Varying a minibinder against Mediator subunit 11

The starting design is an 87-residue minibinder that rests mainly on its first and third helices, with a small contribution from the second. They lie against a largely helical surface of the target, Mediator of RNA polymerase II transcription subunit 11 from fabids.

Target sequence: MDSQGQTTSLQRLQNVEKRIVKVLELAGGVMDELASPVGPRKDVVQNHCLEFMQLIKDIQVALRDEIKSACEYRPFEKCDYGSRIANEICHKKVEFIMSQLDAMKQTIDEYHAAV

Starting binder: YRRRQRPGETDEEQARIERQIDESVEVLTEAFRNLGLRPDVEDVRDGIDEFPDEFADIPPSDRRARRRLLLRSFLNIMAKVLAASAQ

The two are predicted to dock like this:
């Protein structure tokens, strides 16, 4: 039970990473479709925007849940070497993911400042 | 639409580009409405009009540079729409 819980937490953060990569692909895909020489395909743009917003929401929820879980008090940490390694990996993954989101926000802020 | 004709463009080329911009604004605005946002058509148009001209100068083989510029353009449009929706 305890080992499976830590592996599941790591899997959730790995899935967040995949979602972030997909978010970047969807954003670029929208702009590629708008620039299509034959004209934008409405259903493609709508589906990309829908997936983009769903993934952003899923990422925010998943990160909030992982941060909350990492901050919860536990009477005992289980004496399992895998649990301590998984905690360290989760912290590194959250920090990395938050830096990517901050980079996206900085890109938006820089563009607005230039305007 | 407020797109200015660029040097060297014919009236026919400008008209075609303006139609493509209008269609892009319509399609993207509707996509945002389907998400439950309340986009202002002028904000979407402004974001599309701000798409950087230097994109055409980026070789297709430089995928990283193209993707970064496309991402910035889309995020700029989203920021305008979200800022307006907060009111």
């Amino acid at each position: 039970m305890d080992s499976q819980g830590q592996t599941t937490s790591l899997q959730r953060l790995q899935n967040v990473e995949k979602r972030i990569v997909k978010v970047l692909e969807l954003a670029g895909g929208v702009m590629d479709e708008l620039a299509s020489p034959v004209g934008p395909r409405k259903d493609v743009v709508q589906n990309h925007c829908l997936e983009f917003m769903q993934l952003i929401k899923d990422i925010q929820v998943a990160l909030r849940d992982e941060i909350k879980s990492a901050c919860e008090y536990r009477p005992f940490e289980k004496c399992d070497y895998g649990s301590r390694i998984a905690n360290e990996i989760c912290h590194k993954k959250v920090e990395f993911i938050m830096s990517q989101l901050d980079a996206m926000k900085q890109t938006i802020d820089e563009y607005h400042a230039a305007v | 639409y407020r797109r200015r004709q660029r040097p060297g463009e014919t009236d026919e080329e400008q008209a075609r580009i303006e139609r493509q911009i209008d269609e892009s604004v319509e399609v993207l605005t509707e996509a945002f409405r389907n998400l439950g946002l309340r986009p202002d058509v002028e904000d979407v148009r402004d974001g599309i009009d701000e798409f950087p001209d230097e994109f055409a100068d980026i070789p297709p083989s430089d995928r990283r540079a193209r993707r970064r510029l496309l991402l910035r353009s889309f995020l700029n449009i989203m920021a305008k729409v979200l800022a307006a929706s907060a009111q």

No measurements stand behind these structures and outcomes; all are computed predictions. Each mutant is compared with its parent, the best design so far.

1. Binder S73, in helix 3, rests against target M31. Is S to G at position 73 an upgrade? No, it is a predicted downgrade. No reliable pose emerges, but glycine removes the side chain and tends to loosen helices, and either effect could be responsible.

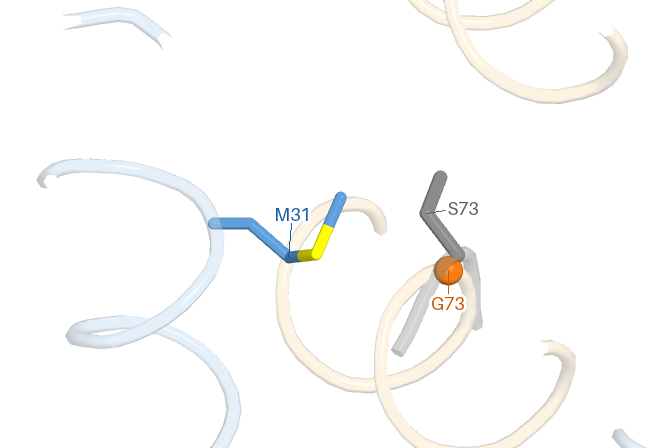
S to G at position 73, overlaid on the parent's pose, with the old residue in gray, the new in orange and target M31 in blue. Dashes in these pictures mark polar contacts in a single prediction; the text goes by what most predictions agree on, which may be fewer bonds.

2. Binder E30, in helix 1, leans on target K42 and forms a salt bridge with it. Does E to D at position 30 bring stronger binding? No, predicted binding matches the parent's. The shorter aspartate loses the packing but keeps the bridge, suggesting that the extra length adds little.

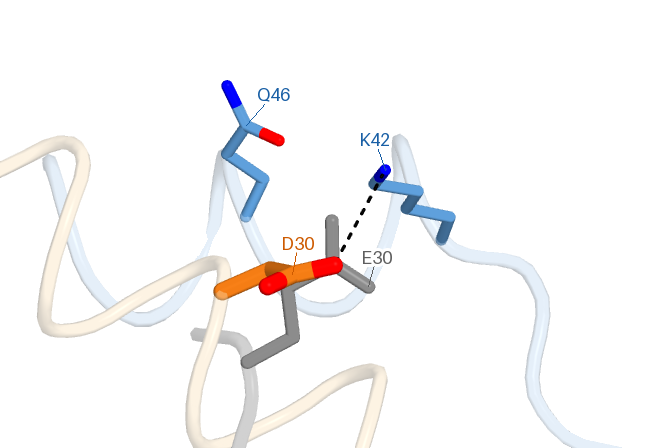
E to D at position 30, with target K42 and Q46.

3. Binder E23, in helix 1, touches P40 in a target loop. Does E to Q at position 23 make a weaker or stronger partner? Neither, by the prediction. Glutamine keeps the contact, so the charge seems dispensable here.

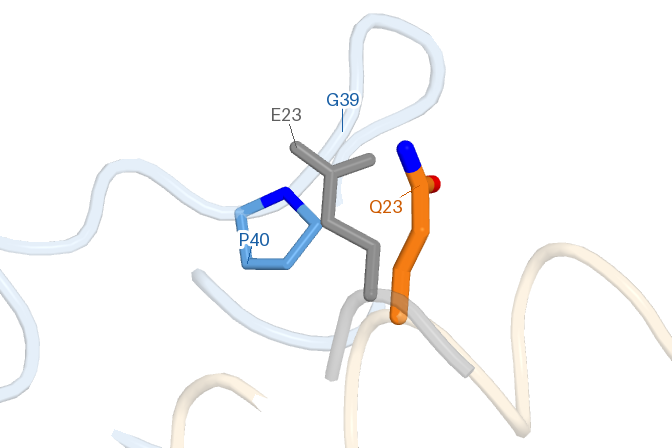
E to Q at position 23, with target G39 and P40.

4. Binder Q20, in helix 1, hydrogen-bonds to the backbone of target S36. Where does Q to T at position 20 land relative to the parent? Below it, in the computed ranking. The mutant's placement is uncertain, though threonine may be too short to reach that backbone.

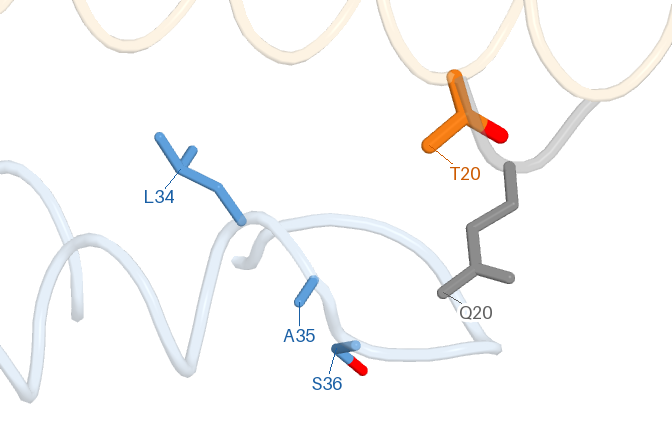
Q to T at position 20, with target L34, A35 and S36.

5. Back in helix 3, binder S73 offers target M31 a small polar side chain. Is S to F at position 73 an upgrade? No, the prediction is a downgrade. With no trustworthy pose to inspect, one plausible reading is that the ring crowds M31.

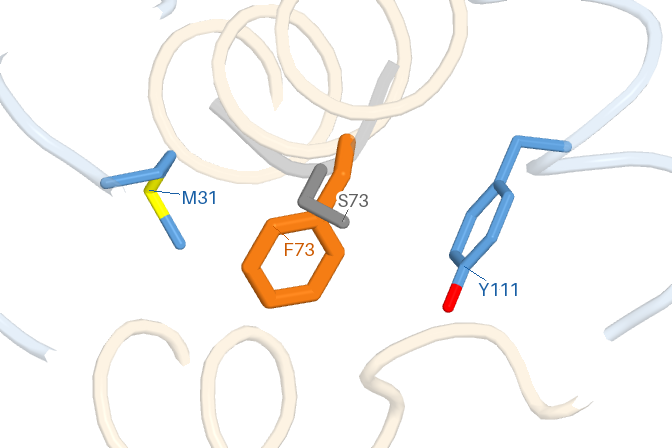
S to F at position 73, overlaid on the parent's pose, with target M31 and Y111.

6. Binder R67, in helix 3, only grazes target L24, E25, G28 and G29. Does R to P at position 67 strengthen binding? No, modelled binding stays about level. Proline makes no lasting target contact, the binder shifts, and its R66 gains a salt bridge with target D32. That bridge may offset the usual cost of proline in a helix.

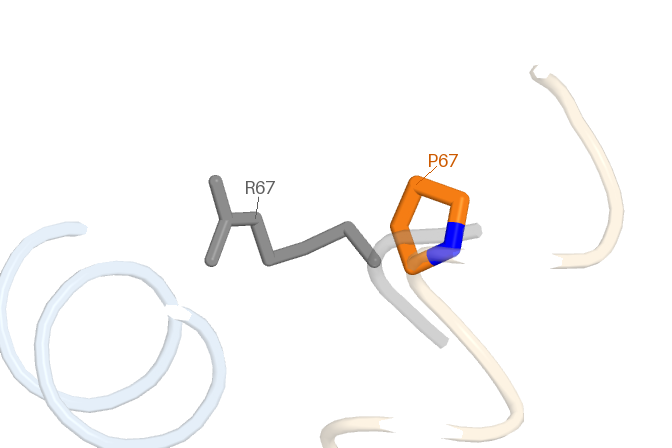
R to P at position 67, with the parent overlaid on the mutant's pose.

7. Binder L28, in helix 1, lightly brushes target V30, L34, V45 and C49. Does L to W at position 28 make a weaker or stronger partner? Far weaker, the prediction says. Its contacts cannot be assigned reliably, but tryptophan is probably too bulky for the space.

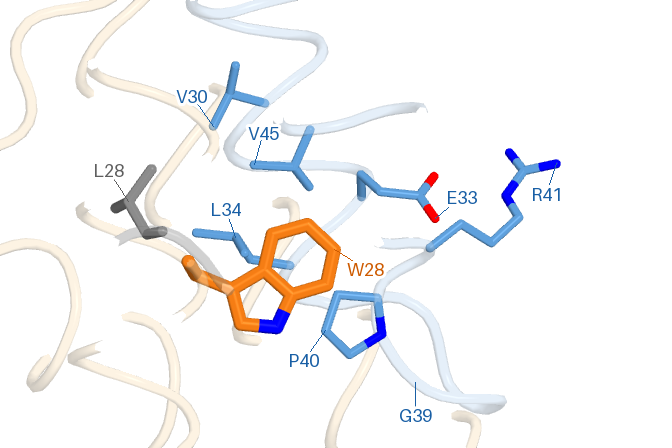
L to W at position 28, overlaid on the parent's pose, with target residues including V30, L34 and V45.

8. Binder L71, in helix 3, sits against target L24. Where does L to V at position 71 land? Far above the parent in the computed ranking, and this mutant becomes the new parent. Valine still meets L24. Binder L75, A79 and L82 gain contacts with target F52, I108 and M53 respectively, while binder L35 lets go of M53. The smaller side chain may let helix 3 settle more closely along its length.

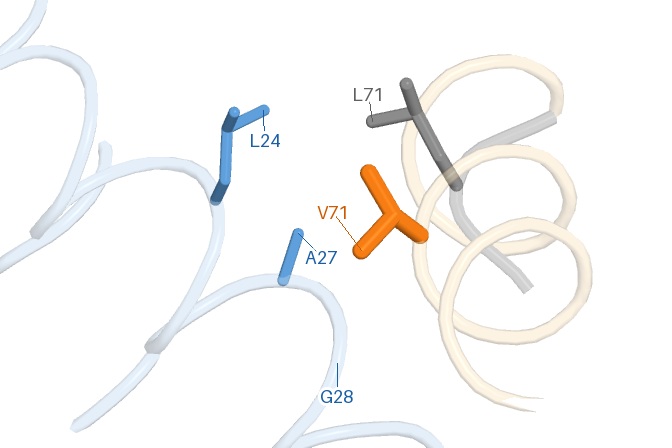
L to V at position 71, with target L24, A27 and G28.

9. Binder P52, in helix 2, has no consistent contact with the target. Is P to F at position 52 an upgrade? Yes, a predicted upgrade, carried forward alongside V71. The ring lies against target A35. Binder F51 also gains contact with A35, I48 with target L34, and E30 with target K42, while binder L28 and L82 lose their packing against target L34 and M53 respectively. A broader hydrophobic patch on helix 2 is a likely reason, and removing proline may help too.

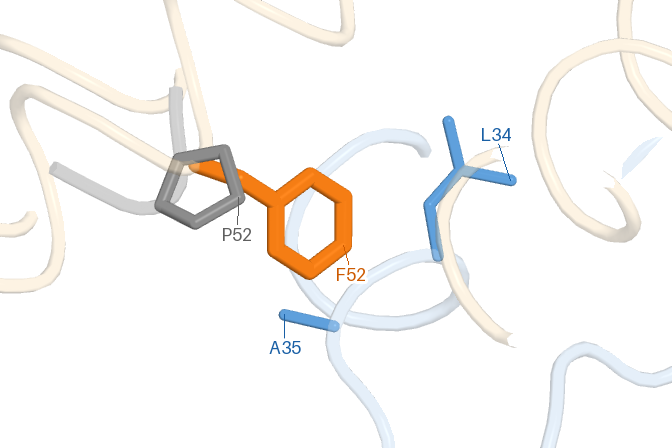
P to F at position 52, with the parent overlaid on the mutant's pose, beside target L34 and A35.

10. In this parent, binder L28 only skims target V30, L34, V45 and C49. Does L to Y at position 28 bring stronger binding? No, predicted binding weakens sharply. Tyrosine hydrogen-bonds to the target's V30 backbone and presses against V30, M31, L34 and V45, while binder F51 and F52 reach L34. However, binder Q20 loses its hydrogen bond to the target's A35 backbone, and binder S24 loses both its bond and its packing with L34. The ring seems to win its contacts by displacing helix 1.

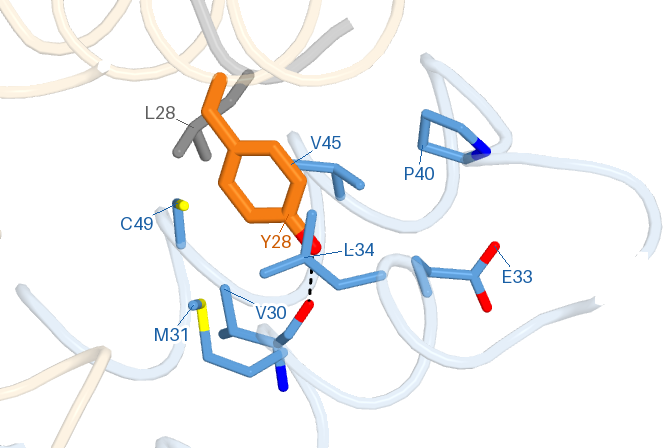
L to Y at position 28, with target residues including V30, M31, L34 and V45.

11. Binder M78, in helix 3, nestles against target F52 and M53. Does M to W at position 78 make a weaker or stronger partner? Apparently neither, as modelled. Tryptophan touches the same pair, binder R68 picks up target H112, and binder V27 slips off target P40. This site seems to have room for either hydrophobic side chain.

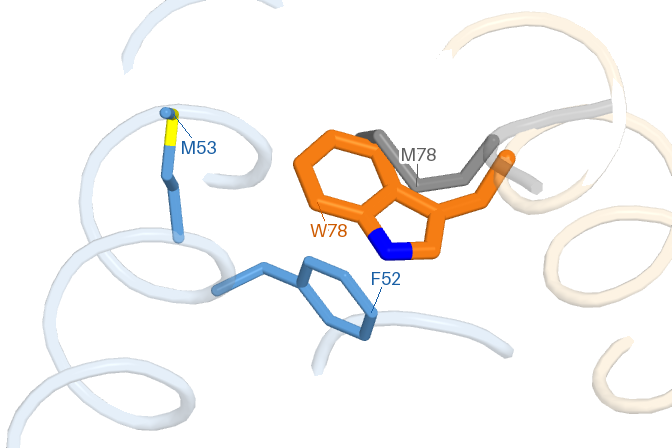
M to W at position 78, with target F52 and M53.

12. Binder L75, in helix 3, also contacts target F52. Where does L to Q at position 75 land? On par with the parent, by the prediction. Glutamine leaves F52 and just grazes target L24. Binder I77 gains contact with target M31 and binder V27 loses target P40, so the changes may roughly cancel.

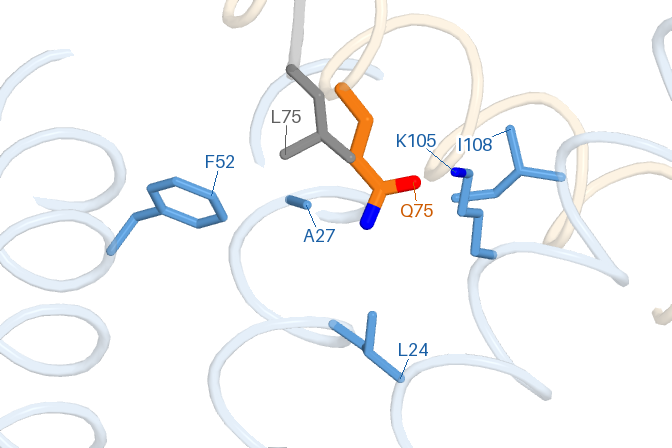
L to Q at position 75, with target residues including L24 and F52.

13. Binder L35, in helix 1, lies against target C49 and L50. Is L to P at position 35 an upgrade? No, it is a large predicted downgrade. No dependable pose results; proline probably both sacrifices the hydrophobic contact and distorts the helix.

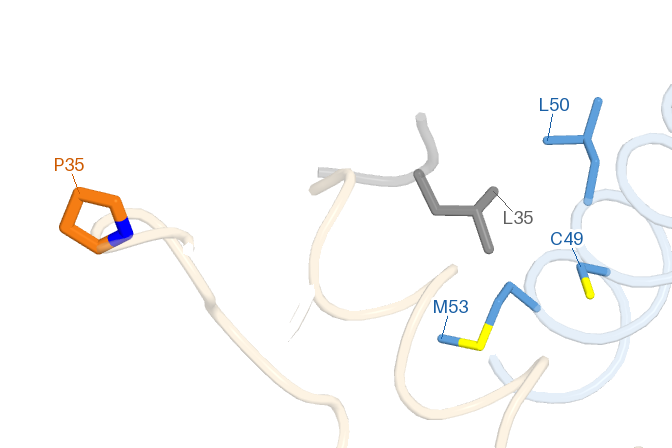
L to P at position 35, overlaid on the parent's pose, with target C49, L50 and M53.

14. Binder N34, in helix 1, makes glancing contact with target Q46. Does N to H at position 34 strengthen binding? No, computed binding is about the same. Histidine touches Q46 just as lightly. Binder A31 gains contact with target V45, while binder E30 loses its packing and salt bridge with target K42, hinting that the bridge is not essential.

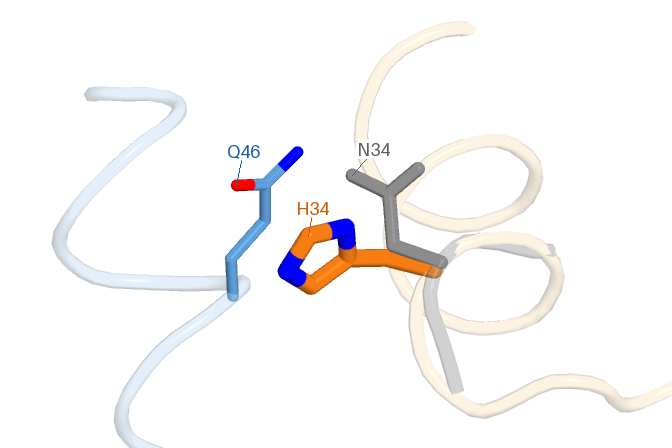
N to H at position 34, with the parent overlaid on the mutant's pose, beside target Q46.

15. Binder R72, in helix 3, sits near another positive charge, target K105. Does R to W at position 72 make a weaker or stronger partner? Neither, according to the prediction. The like-charge pairing disappears, but tryptophan finds no stable contact. Any repulsion was probably mild.

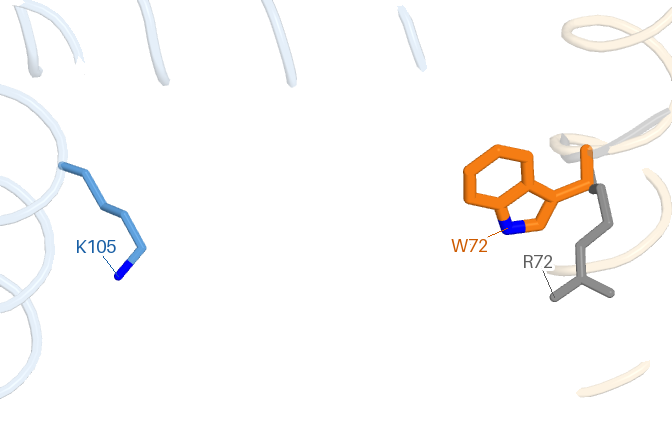
R to W at position 72, with target K105.

16. Binder S73 still rests on target M31. Where does S to T at position 73 land? Level with the parent in the computed ranking. Threonine keeps the contact, and binder L28 takes over from I48 in touching target L34. A small side chain seems to suffice, where glycine offers too little and phenylalanine too much.

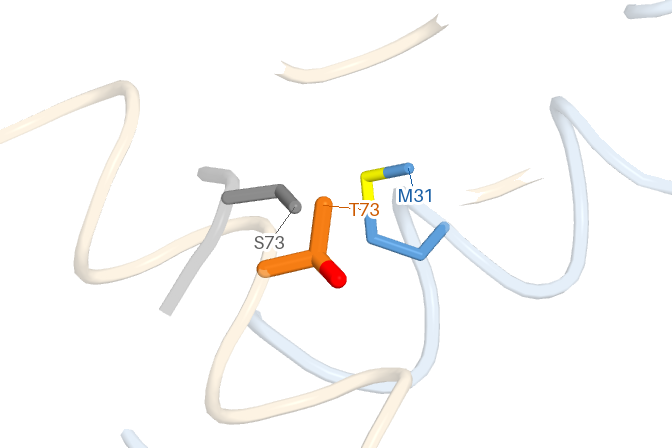
S to T at position 73, with target M31.

The best design overall is mutant 9, which carries L to V at position 71 and P to F at position 52. It is predicted to rank far above the start, with a confidently modelled interface.

Final binder: YRRRQRPGETDEEQARIERQIDESVEVLTEAFRNLGLRPDVEDVRDGIDEFFDEFADIPPSDRRARRRLLVRSFLNIMAKVLAASAQ

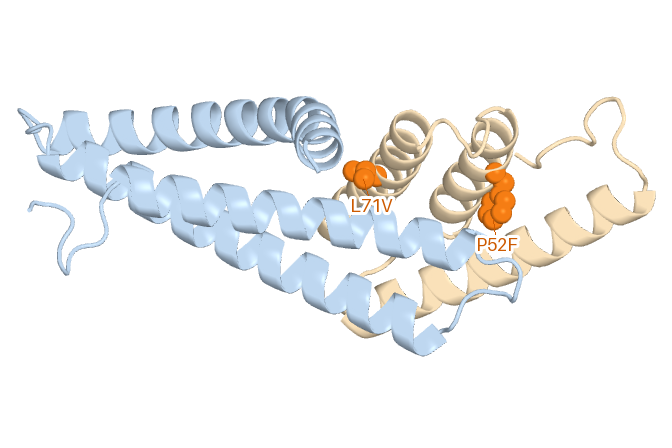
The final complex, with the target in pale blue, the binder in pale orange and the substituted side chains as orange spheres.

What does this target want from a binder? The predictions favor a broad, closely fitted hydrophobic surface. On binder helix 3, L70, V71, F74 and M78 cover target L24, M31, F52 and M53. Valine is much preferred to leucine at position 71, position 73 suits serine or threonine, and position 78 accepts methionine or tryptophan. On helix 2, binder F51 and F52 extend the patch to target A35.

On binder helix 1, the favored design uses polar Q20 and S24 to hydrogen-bond to the target backbone from L34 to S36, with V27, A31 and L35 supplying nonpolar contacts. The charges at binder positions 23, 30 and 72 appear to matter less. The predictions argue against large aromatics at 28, glycine or phenylalanine at 73, threonine at 20 and proline at 35.